# Redesigning a nanobody against an Elizabethkingia DUF3127 protein

The target is a DUF3127 domain-containing protein from Elizabethkingia.

Target sequence: MELRGILLNKSEVKTFESGFSIQEFYLDCKRFNPNTGEPIENVLKFQTSRSVVLDTLSGLSKGQNVIVSFNPQGRVYDKKDGTGKGHAQNLDAWKIEIIQNNNTSGDHVGIDEDPDLPF

Starting nanobody, numbered sequentially: QVKLEESGGGLVQAGGSLRLSCAASERLFDNYLMAWFRQAPGAEREFVAVIRWDDGGTYYADSVKGRFTISRDNAKVTVYLQMNNLKREDTAVYFCAVNIFVTGFEDDEYYQYWGQGTQVTVSS

Predicted structure:
């Protein structure tokens, strides 16, 4: 699956003793209501352990426009307290393409408020 | 449904050692994380250590690095936390947890299965 978004933030790279590395990042994937022009909020968290994506992220700055290729992963599980079902999901990024900003993408970022993110 | 049972908590003097165990009721998949969290009275639950079931790779909170060691026994589906050079600030209820993804591994909101906890009390 592919989505276009603007990088809001990225975590530190977390490296396990074995050398396994993971990084998380938030994209602003907002869309606009075609009738009113109002933004439709869509802030998505991605994760990756792919070396090629980690390398791309290392050079990526907040406000840059990207195309992320990813696999959604989800599971239903039985809640510990027996009250029913829970659901867990993540977005696993395997490719990031930087969109060259020759067409005014930066102007749009300079006006928007940053969302309150966990990192 | 994964059930987790912690054991090995107790009272220990500062500078002492303690070993916690957490047994899972069923086989874990390779992509699962098994972690320890702790909660002191009046505090939020905080990350301690995690092990990847796939490669046995570990990651530690800065506050315990060099003092605590997380390890596993695949055959028993059991995780251990060896706690050395214990300090009064290590006094907490210690929880074992499983995250079925890698994302959010330091955030307790991303863990789906939890043990009931075992008390560790470090006295001076």
């Amino acid at each position: 699956m592919e989505l276009r978004g603007i990088l809001l933030n990225k975590s530190e790279v977390k490296t396990f003793e074995s050398g396994f590395s993971i990084q998380e990042f938030y994209l602003d994937c907002k869309r606009f209501n075609p009738n009113t022009g109002e933004p439709i909020e869509n802030v998505l968290k991605f994760q990756t352990s792919r070396s090629v994506v980690l390398d791309t992220l290392s050079g990526l700055s907040k406000g840059q426009n990207v195309i992320v290729s990813f696999n959604p992963q989800g599971r239903v599980y039985d809640k510990k307290d027996g009250t029913g079902k829970g659901h867990a999901q993540n977005l696993d990024a395997w490719k990031i393409e930087i969109i060259q900003n020759n067409n005014t993408s930066g102007d749009h970022v300079g006006i928007d408020e940053d969302p309150d993110l966990p990192f | 449904q994964v059930k987790l049972e912690e054991s090995g908590g107790g009272l220990v003097q500062a500078g002492g050692s303690l070993r916690l165990s957490c047994a899972a009721s069923e086989r874990l998949f390779d992509n699962y994380l098994m972690a320890w969290f702790r909660q002191a009275p009046g505090a939020e639950r905080e990350f301690v250590a995690v092990i990847r079931w796939d490669d046995g790779g570990t990651y530690y909170a800065d506050s315990v690095k060099g003092r605590f060691t997380i390890s596993r026994d695949n055959a028993k589906v059991t995780v251990y936390l060896q706690m050395n050079n214990l300090k009064r600030e290590d006094t907490a209820v210690y929880f074992c947890a499983v995250n079925i993804f890698v994302t959010g591994f330091e955030d307790d909101e991303y863990y789906q299965y939890w043990g009931q906890g075992t008390q560790v009390t470090v006295s001076s």

All structures and binding effects here come from a prediction model's assessment of each variant's interface, not from measurements.

## F29H + E106D

What happens with histidine at position 29 in CDR1 and aspartate at 106 in CDR3? Predicted affinity is about the same, so the starting nanobody remains the working design. His29 only grazes target Arg75, as Phe29 does, and the shorter Asp106 keeps the salt bridge to target Lys14. Binder Thr103 loses its contacts at little apparent cost.

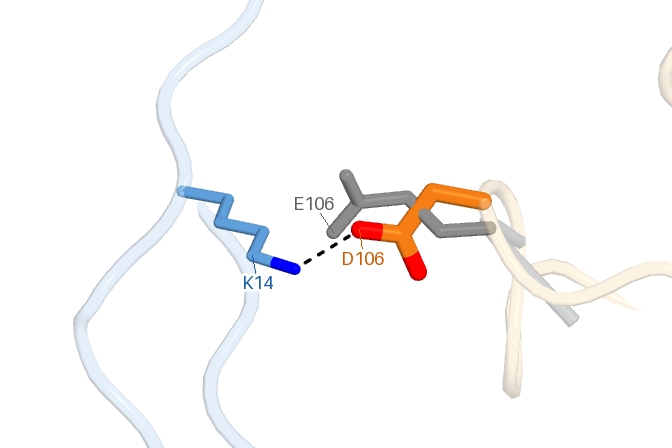
E106D beside target Lys14, with the old side chain gray, the new one orange and the target blue. Dashes in these pictures mark polar contacts in a single prediction; the text goes by what most predictions agree on, which may be fewer bonds.

## Y59T

Can threonine replace Tyr59 in CDR2? Predicted affinity is far lower, and the change is dropped. The tyrosine lies against target Lys14, Thr15 and Phe16. Threonine is probably too short to cover that stretch, though the variant cannot be reliably placed on the target.

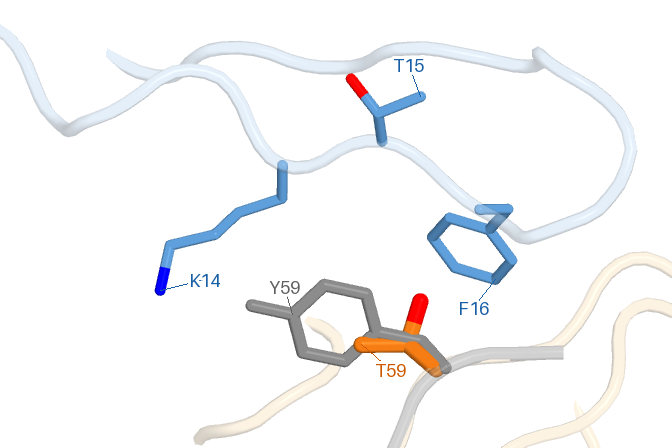
Y59T overlaid on the working design's pose, with target Lys14, Thr15 and Phe16.

## R52K + G57S

How do lysine at 52 and serine at 57 fare in CDR2? The calculation strongly disfavors the pair, which is discarded. Arg52 rests against target Phe16 and Phe20, while Gly57 skims Phe16 and Ser18. Lysine lacks arginine's flat guanidinium group, which suits aromatic neighbors, but the modelled complex is uncertain and neither change can be singled out.

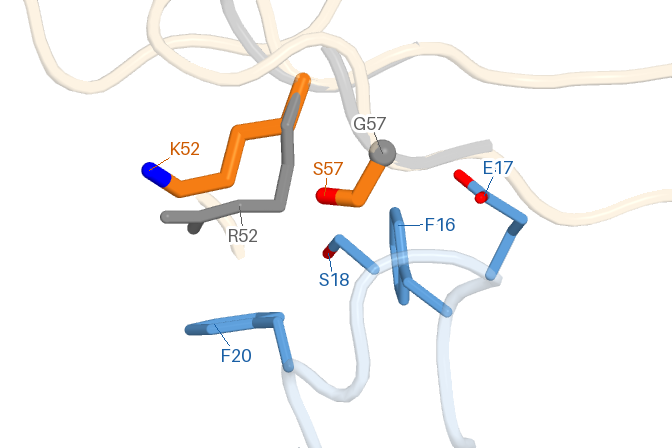
R52K + G57S overlaid on the working design's pose, with target Phe16, Glu17, Ser18 and Phe20.

## G57D + T103S

What about aspartate at 57 in CDR2 with serine at 103 in CDR3? Predicted affinity increases, and both enter the working design. Unlike glycine, Asp57 nestles against the target's turn and hydrogen bonds to its backbone from Glu17 through Phe20. Carboxylates suit backbone NH groups, a plausible source of the gain, although the changes are not tested separately.

Ser103 stays against target Gln47 and bonds to it through the binder backbone, giving up threonine's contacts with Glu24 and Asn90 in this model.

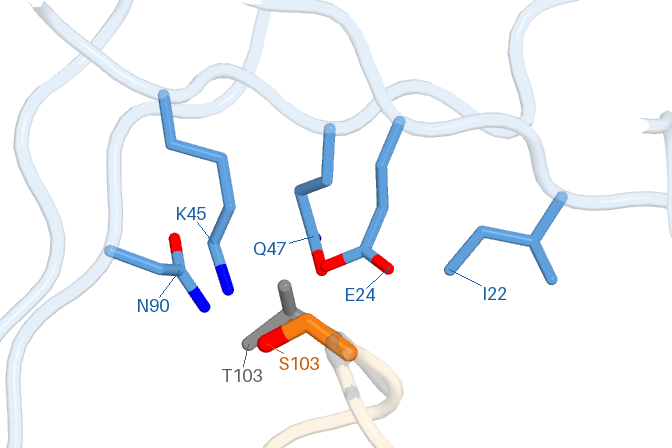
T103S among target Ile22, Glu24, Lys45, Gln47 and Asn90.

## F105L

Can leucine stand in for Phe105 in CDR3? This variant is a much poorer predicted binder, so phenylalanine stays. Both side chains meet target Lys14, Phe16 and Ile22. Binder Asp57 loses its bond to target Gly19, and binder Tyr60 leaves target Glu17, but the contacts do not clearly explain so large a drop.

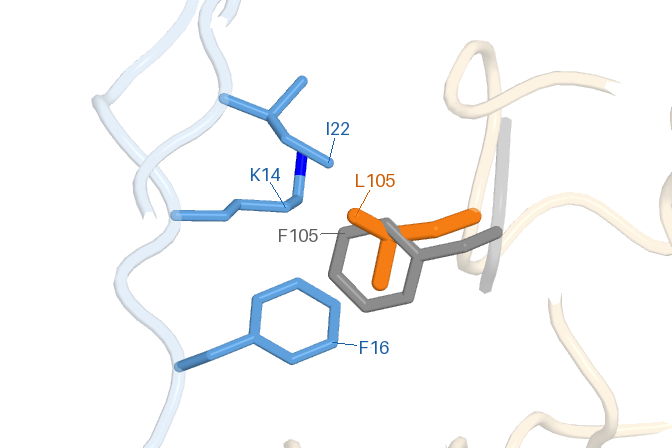
F105L with target Lys14, Phe16 and Ile22.

## T58I

What does isoleucine do in place of Thr58 in CDR2? Predicted affinity hardly moves, and threonine is retained. Isoleucine adds some contact with target Glu17, but the hydrogen bond to that residue runs backbone to backbone and survives the swap, which may explain the tolerance.

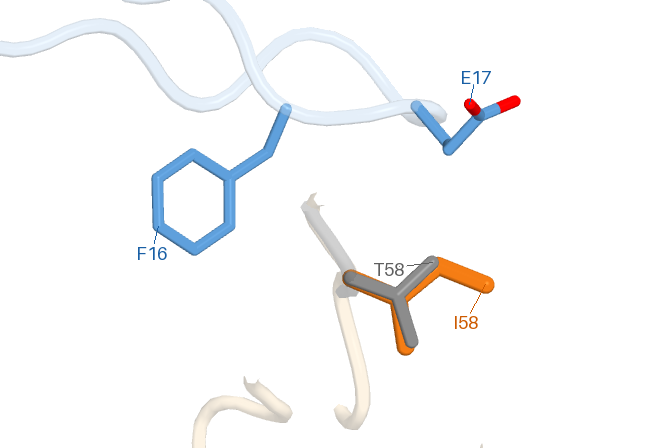
T58I with target Phe16 and Glu17.

## I100F

How does phenylalanine compare with Ile100 in CDR3? The predicted effect is positive, and Phe100 joins the working design. Isoleucine touches target Arg75 and Ala88, whereas the ring lies against Arg75 and Tyr77. Those flat groups probably suit an aromatic partner, enough to outweigh the lost hydrogen bond from binder Tyr32 to target Arg75.

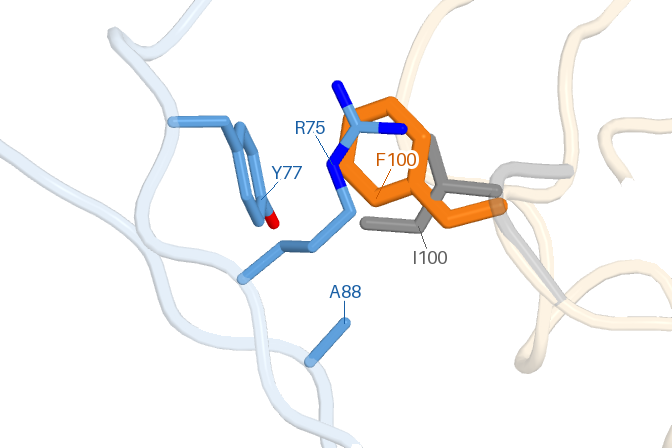
I100F with target Arg75, Tyr77 and Ala88.

## F105I

What if Phe105 in CDR3 becomes isoleucine? The calculation has no real preference, so the working design stands. Isoleucine covers the same target residues, Lys14, Phe16 and Ile22, suggesting that a ring is not essential. Why it fares differently from leucine is unclear, and the two are tested in different backgrounds.

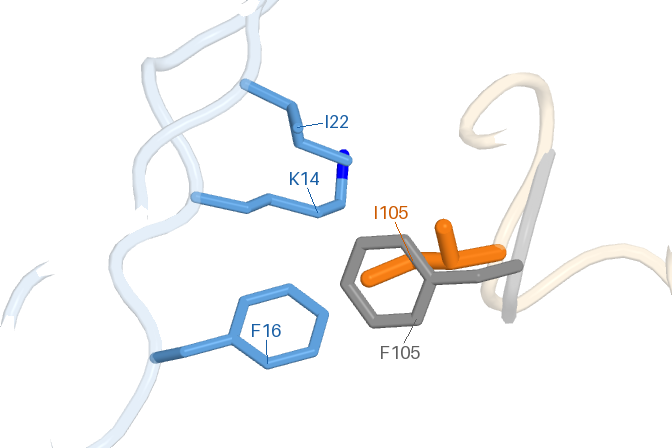
F105I with target Lys14, Phe16 and Ile22.

## Y59M

Can methionine take over from Tyr59 in CDR2? Predicted affinity decreases, and tyrosine stays. Methionine reaches target Lys14 and Phe16 but misses Thr15. Together with the threonine result, this suggests that the strand is best covered by a broad side chain.

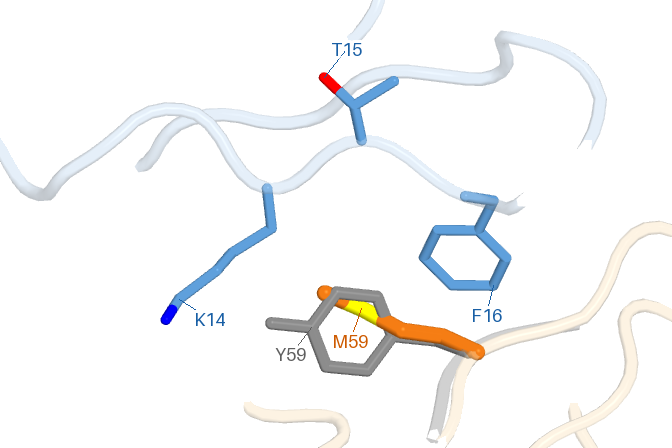
Y59M with target Lys14, Thr15 and Phe16.

## F100Y + S103L

What comes of tyrosine at 100 and leucine at 103 in CDR3? The pair is disfavored by the calculation and set aside. Tyr100 keeps target Arg75 but loses Tyr77. Ser103, which hydrogen bonds to target Glu24 in the working design, gives way to a hydrophobic side chain amid the target's polar Glu24, Lys45, Gln47 and Asn90. Either change could be responsible.

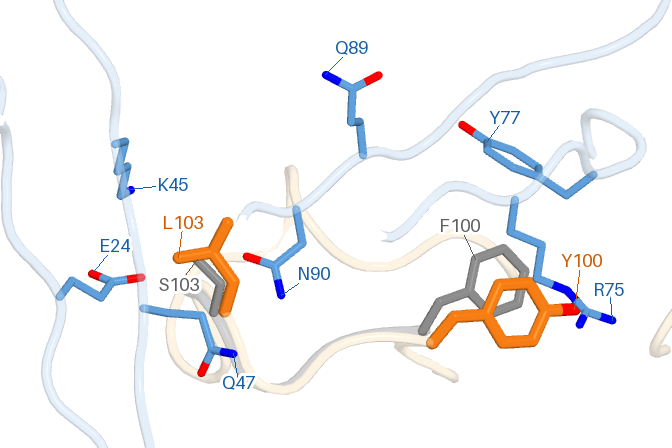
F100Y + S103L with target residues including Glu24, Gln47, Arg75 and Tyr77.

## E106F

What if Glu106 in CDR3 trades its charge for a phenyl ring? Predicted affinity is lower, so glutamate remains. Phenylalanine still touches target Lys14 but cannot form a salt bridge with it. Since aspartate is tolerated here, negative charge seems useful.

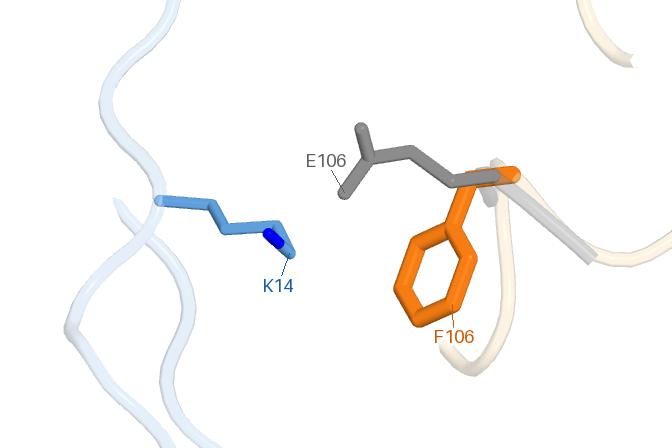
E106F beside target Lys14.

## F101Y + E106P

How does CDR3 respond to tyrosine at 101 and proline at 106? Predicted affinity decreases sharply, and neither is kept. Tyr101 holds on to target Ala88 and Asn90 but loses phenylalanine's contacts with Gln73, Gly74 and Gln89, perhaps because the hydroxyl does not fit. Pro106 forfeits the salt bridge to target Lys14, so both may contribute.

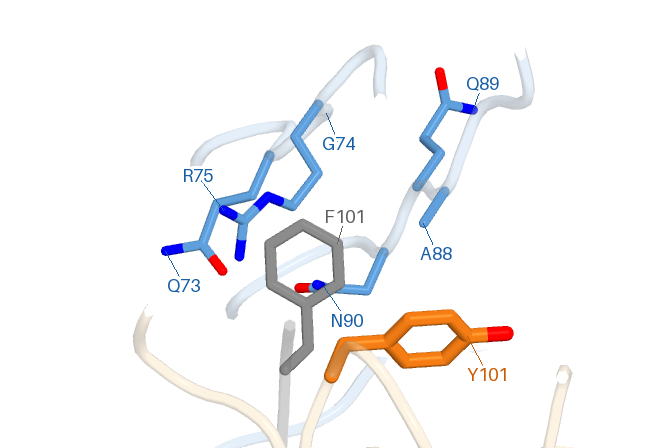
F101Y with target Gln73 to Arg75 and Ala88 to Asn90.

## Y113F

Does the hydroxyl of Tyr113 in CDR3 matter? With phenylalanine there, the predicted effect is about neutral, and the working design keeps tyrosine. Either ring leans on target Tyr77, so the hydroxyl appears dispensable.

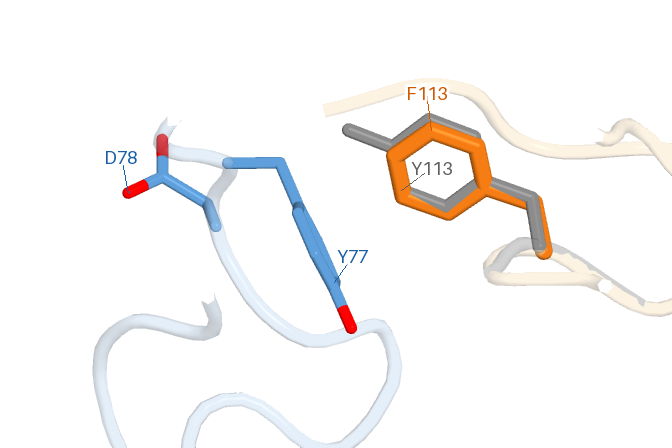
Y113F with target Tyr77 and Asp78.

## Y32D

What does aspartate do in place of Tyr32 in CDR1? It gives a better predicted binder and is carried forward. Tyr32 has no consistent target contact by this stage, whereas Asp32 forms a salt bridge with target Arg75, the likely reason for the gain. A salt bridge also appears between binder Lys65 and target Glu17.

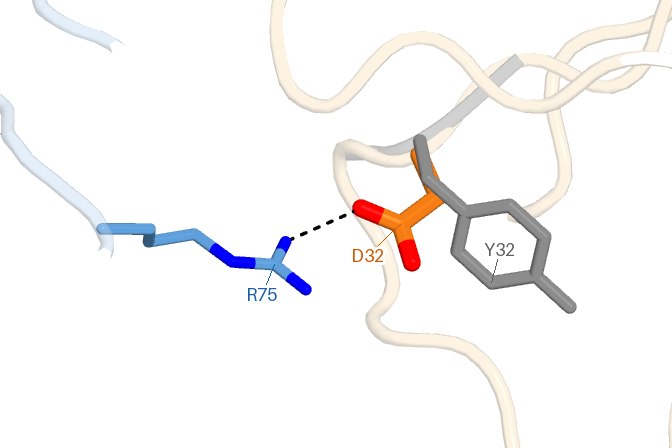
Y32D beside target Arg75.

## D54E + V102P + F105L

What happens when glutamate at 54 in CDR2 accompanies proline at 102 and leucine at 105 in CDR3? Predicted affinity is higher, and all three are adopted. Neither acid at 54 engages the target steadily. Pro102 keeps valine's contact with target Phe20 and exchanges Ile22 for Gln47. Leu105 retains target Phe16 and Ile22 but leaves Lys14.

Elsewhere, binder Leu33 gains target Phe16, and binder Glu106 touches target Lys14 without a salt bridge. Because F105L alone is strongly disfavored in an earlier design, its effect seems to depend on context, perhaps on how proline shapes the loop.

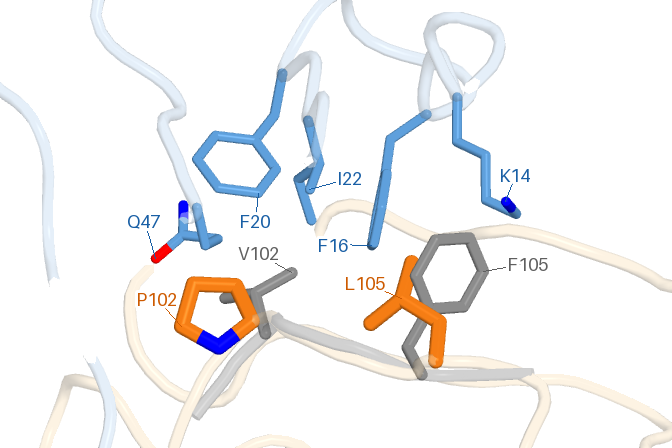
V102P + F105L with target Lys14, Phe16, Phe20, Ile22 and Gln47.

## L105P

Does proline also suit position 105 in CDR3? The predicted effect is negative, so leucine stays. Proline keeps target Phe16 and picks up Lys14 but loses Ile22. Binder Tyr59 and Phe101 shed contacts too, and binder Ser103 switches its hydrogen bond from target Glu24 to Gln47, suggesting a shift in the loop.

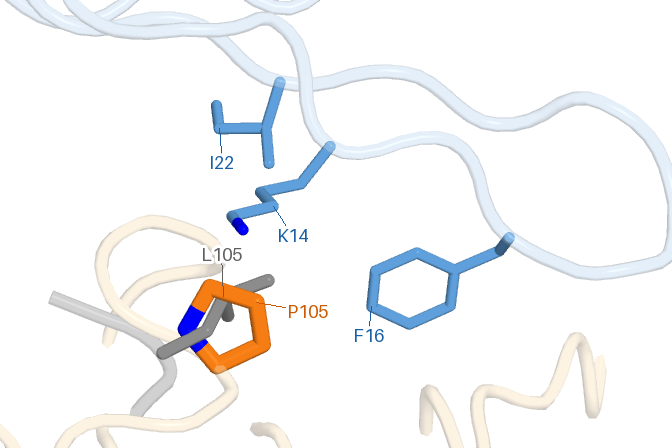
L105P with target Lys14, Phe16 and Ile22.

## D32S + D57N

What if Asp32 in CDR1 becomes serine and Asp57 in CDR2 becomes asparagine? Predicted affinity is much lower, and both aspartates remain. Ser32 loses the salt bridge to target Arg75. Asn57 still bonds to the target backbone at Glu17 and Ser18, but no longer at Gly19 or Phe20, plausibly because an accepting oxygen has become a donating NH2 group. Each change's share of the loss is unknown.

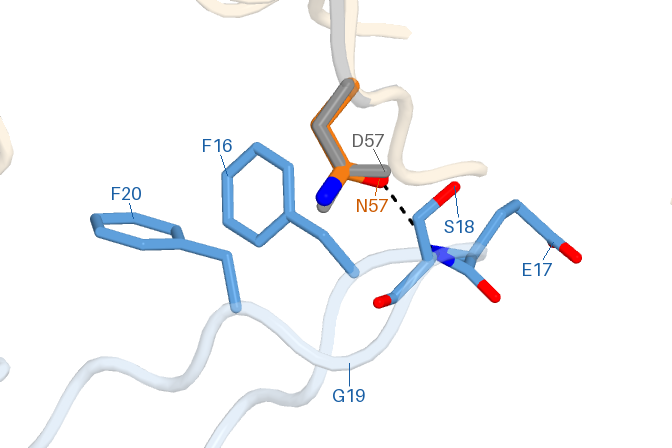
D57N with target Phe16 through Phe20.

## D57W

How does tryptophan fare at position 57 in CDR2? It is heavily disfavored by the calculation and is not kept. No trustworthy arrangement of the complex emerges. The bulky ring presumably crowds the target's Glu17 to Phe20 turn, and it cannot reproduce aspartate's hydrogen bonding there.

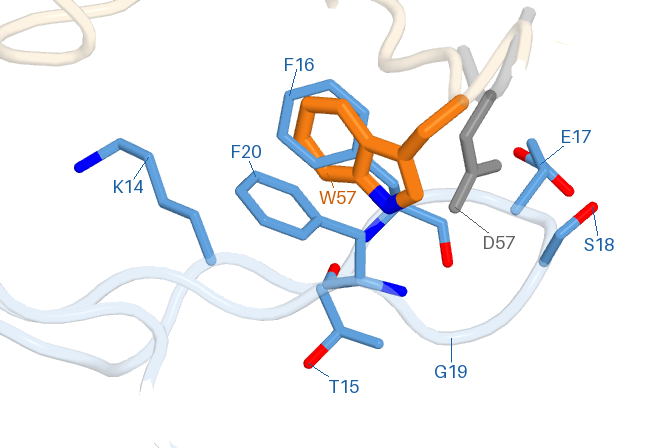
D57W overlaid on the working design's pose, with target Lys14 through Phe20.

## Y32D + D54E + G57D + I100F + V102P + T103S + F105L

The best design overall carries these changes. It is a far better predicted binder than the starting nanobody, with a confidently modelled interface.

Final sequence: QVKLEESGGGLVQAGGSLRLSCAASERLFDNDLMAWFRQAPGAEREFVAVIRWEDGDTYYADSVKGRFTISRDNAKVTVYLQMNNLKREDTAVYFCAVNFFPSGLEDDEYYQYWGQGTQVTVSS

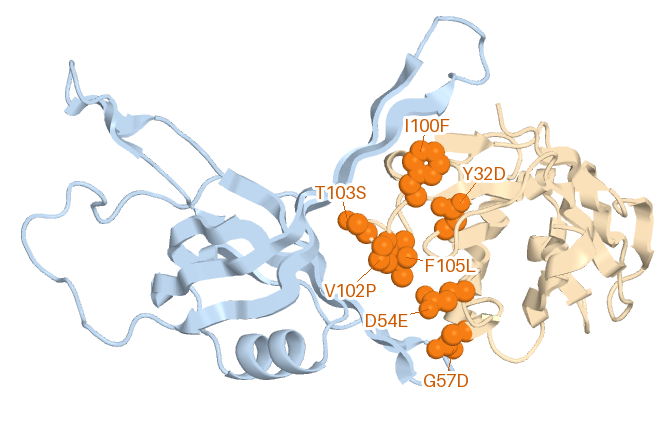
The final complex, with the target pale blue, the binder pale orange and side chains that differ from the start as orange spheres.

## What this target wants from a binder

Around the target's Lys14 to Phe20 segment, the predictions favor binder Asp57 to accept backbone hydrogen bonds and the broad ring of Tyr59 to cover the strand, with Arg52 retained alongside. Around target Arg75, they favor an acid at binder position 32 and phenylalanine at 100. Binder Phe101 spans the nearby strands, though it and Arg52 are tested only in paired changes.

In the rest of CDR3, the predictions lean toward a small polar residue at 103, an acid at 106, and a hydrophobic side chain at 105 that reaches both Phe16 and Ile22 on the target. Leu105 is favored only in the combination that includes Glu54 and Pro102. Binder positions 58 and 113 tolerate the similarly shaped replacements tried.

The calculations argue against shrinking binder Tyr59, putting tryptophan at 57, neutralizing Asp32 and Asp57 together, placing proline at 105 or removing the charge at 106. Tyrosine at 100 or 101 and leucine at 103 also warrant caution, though that evidence comes from paired changes.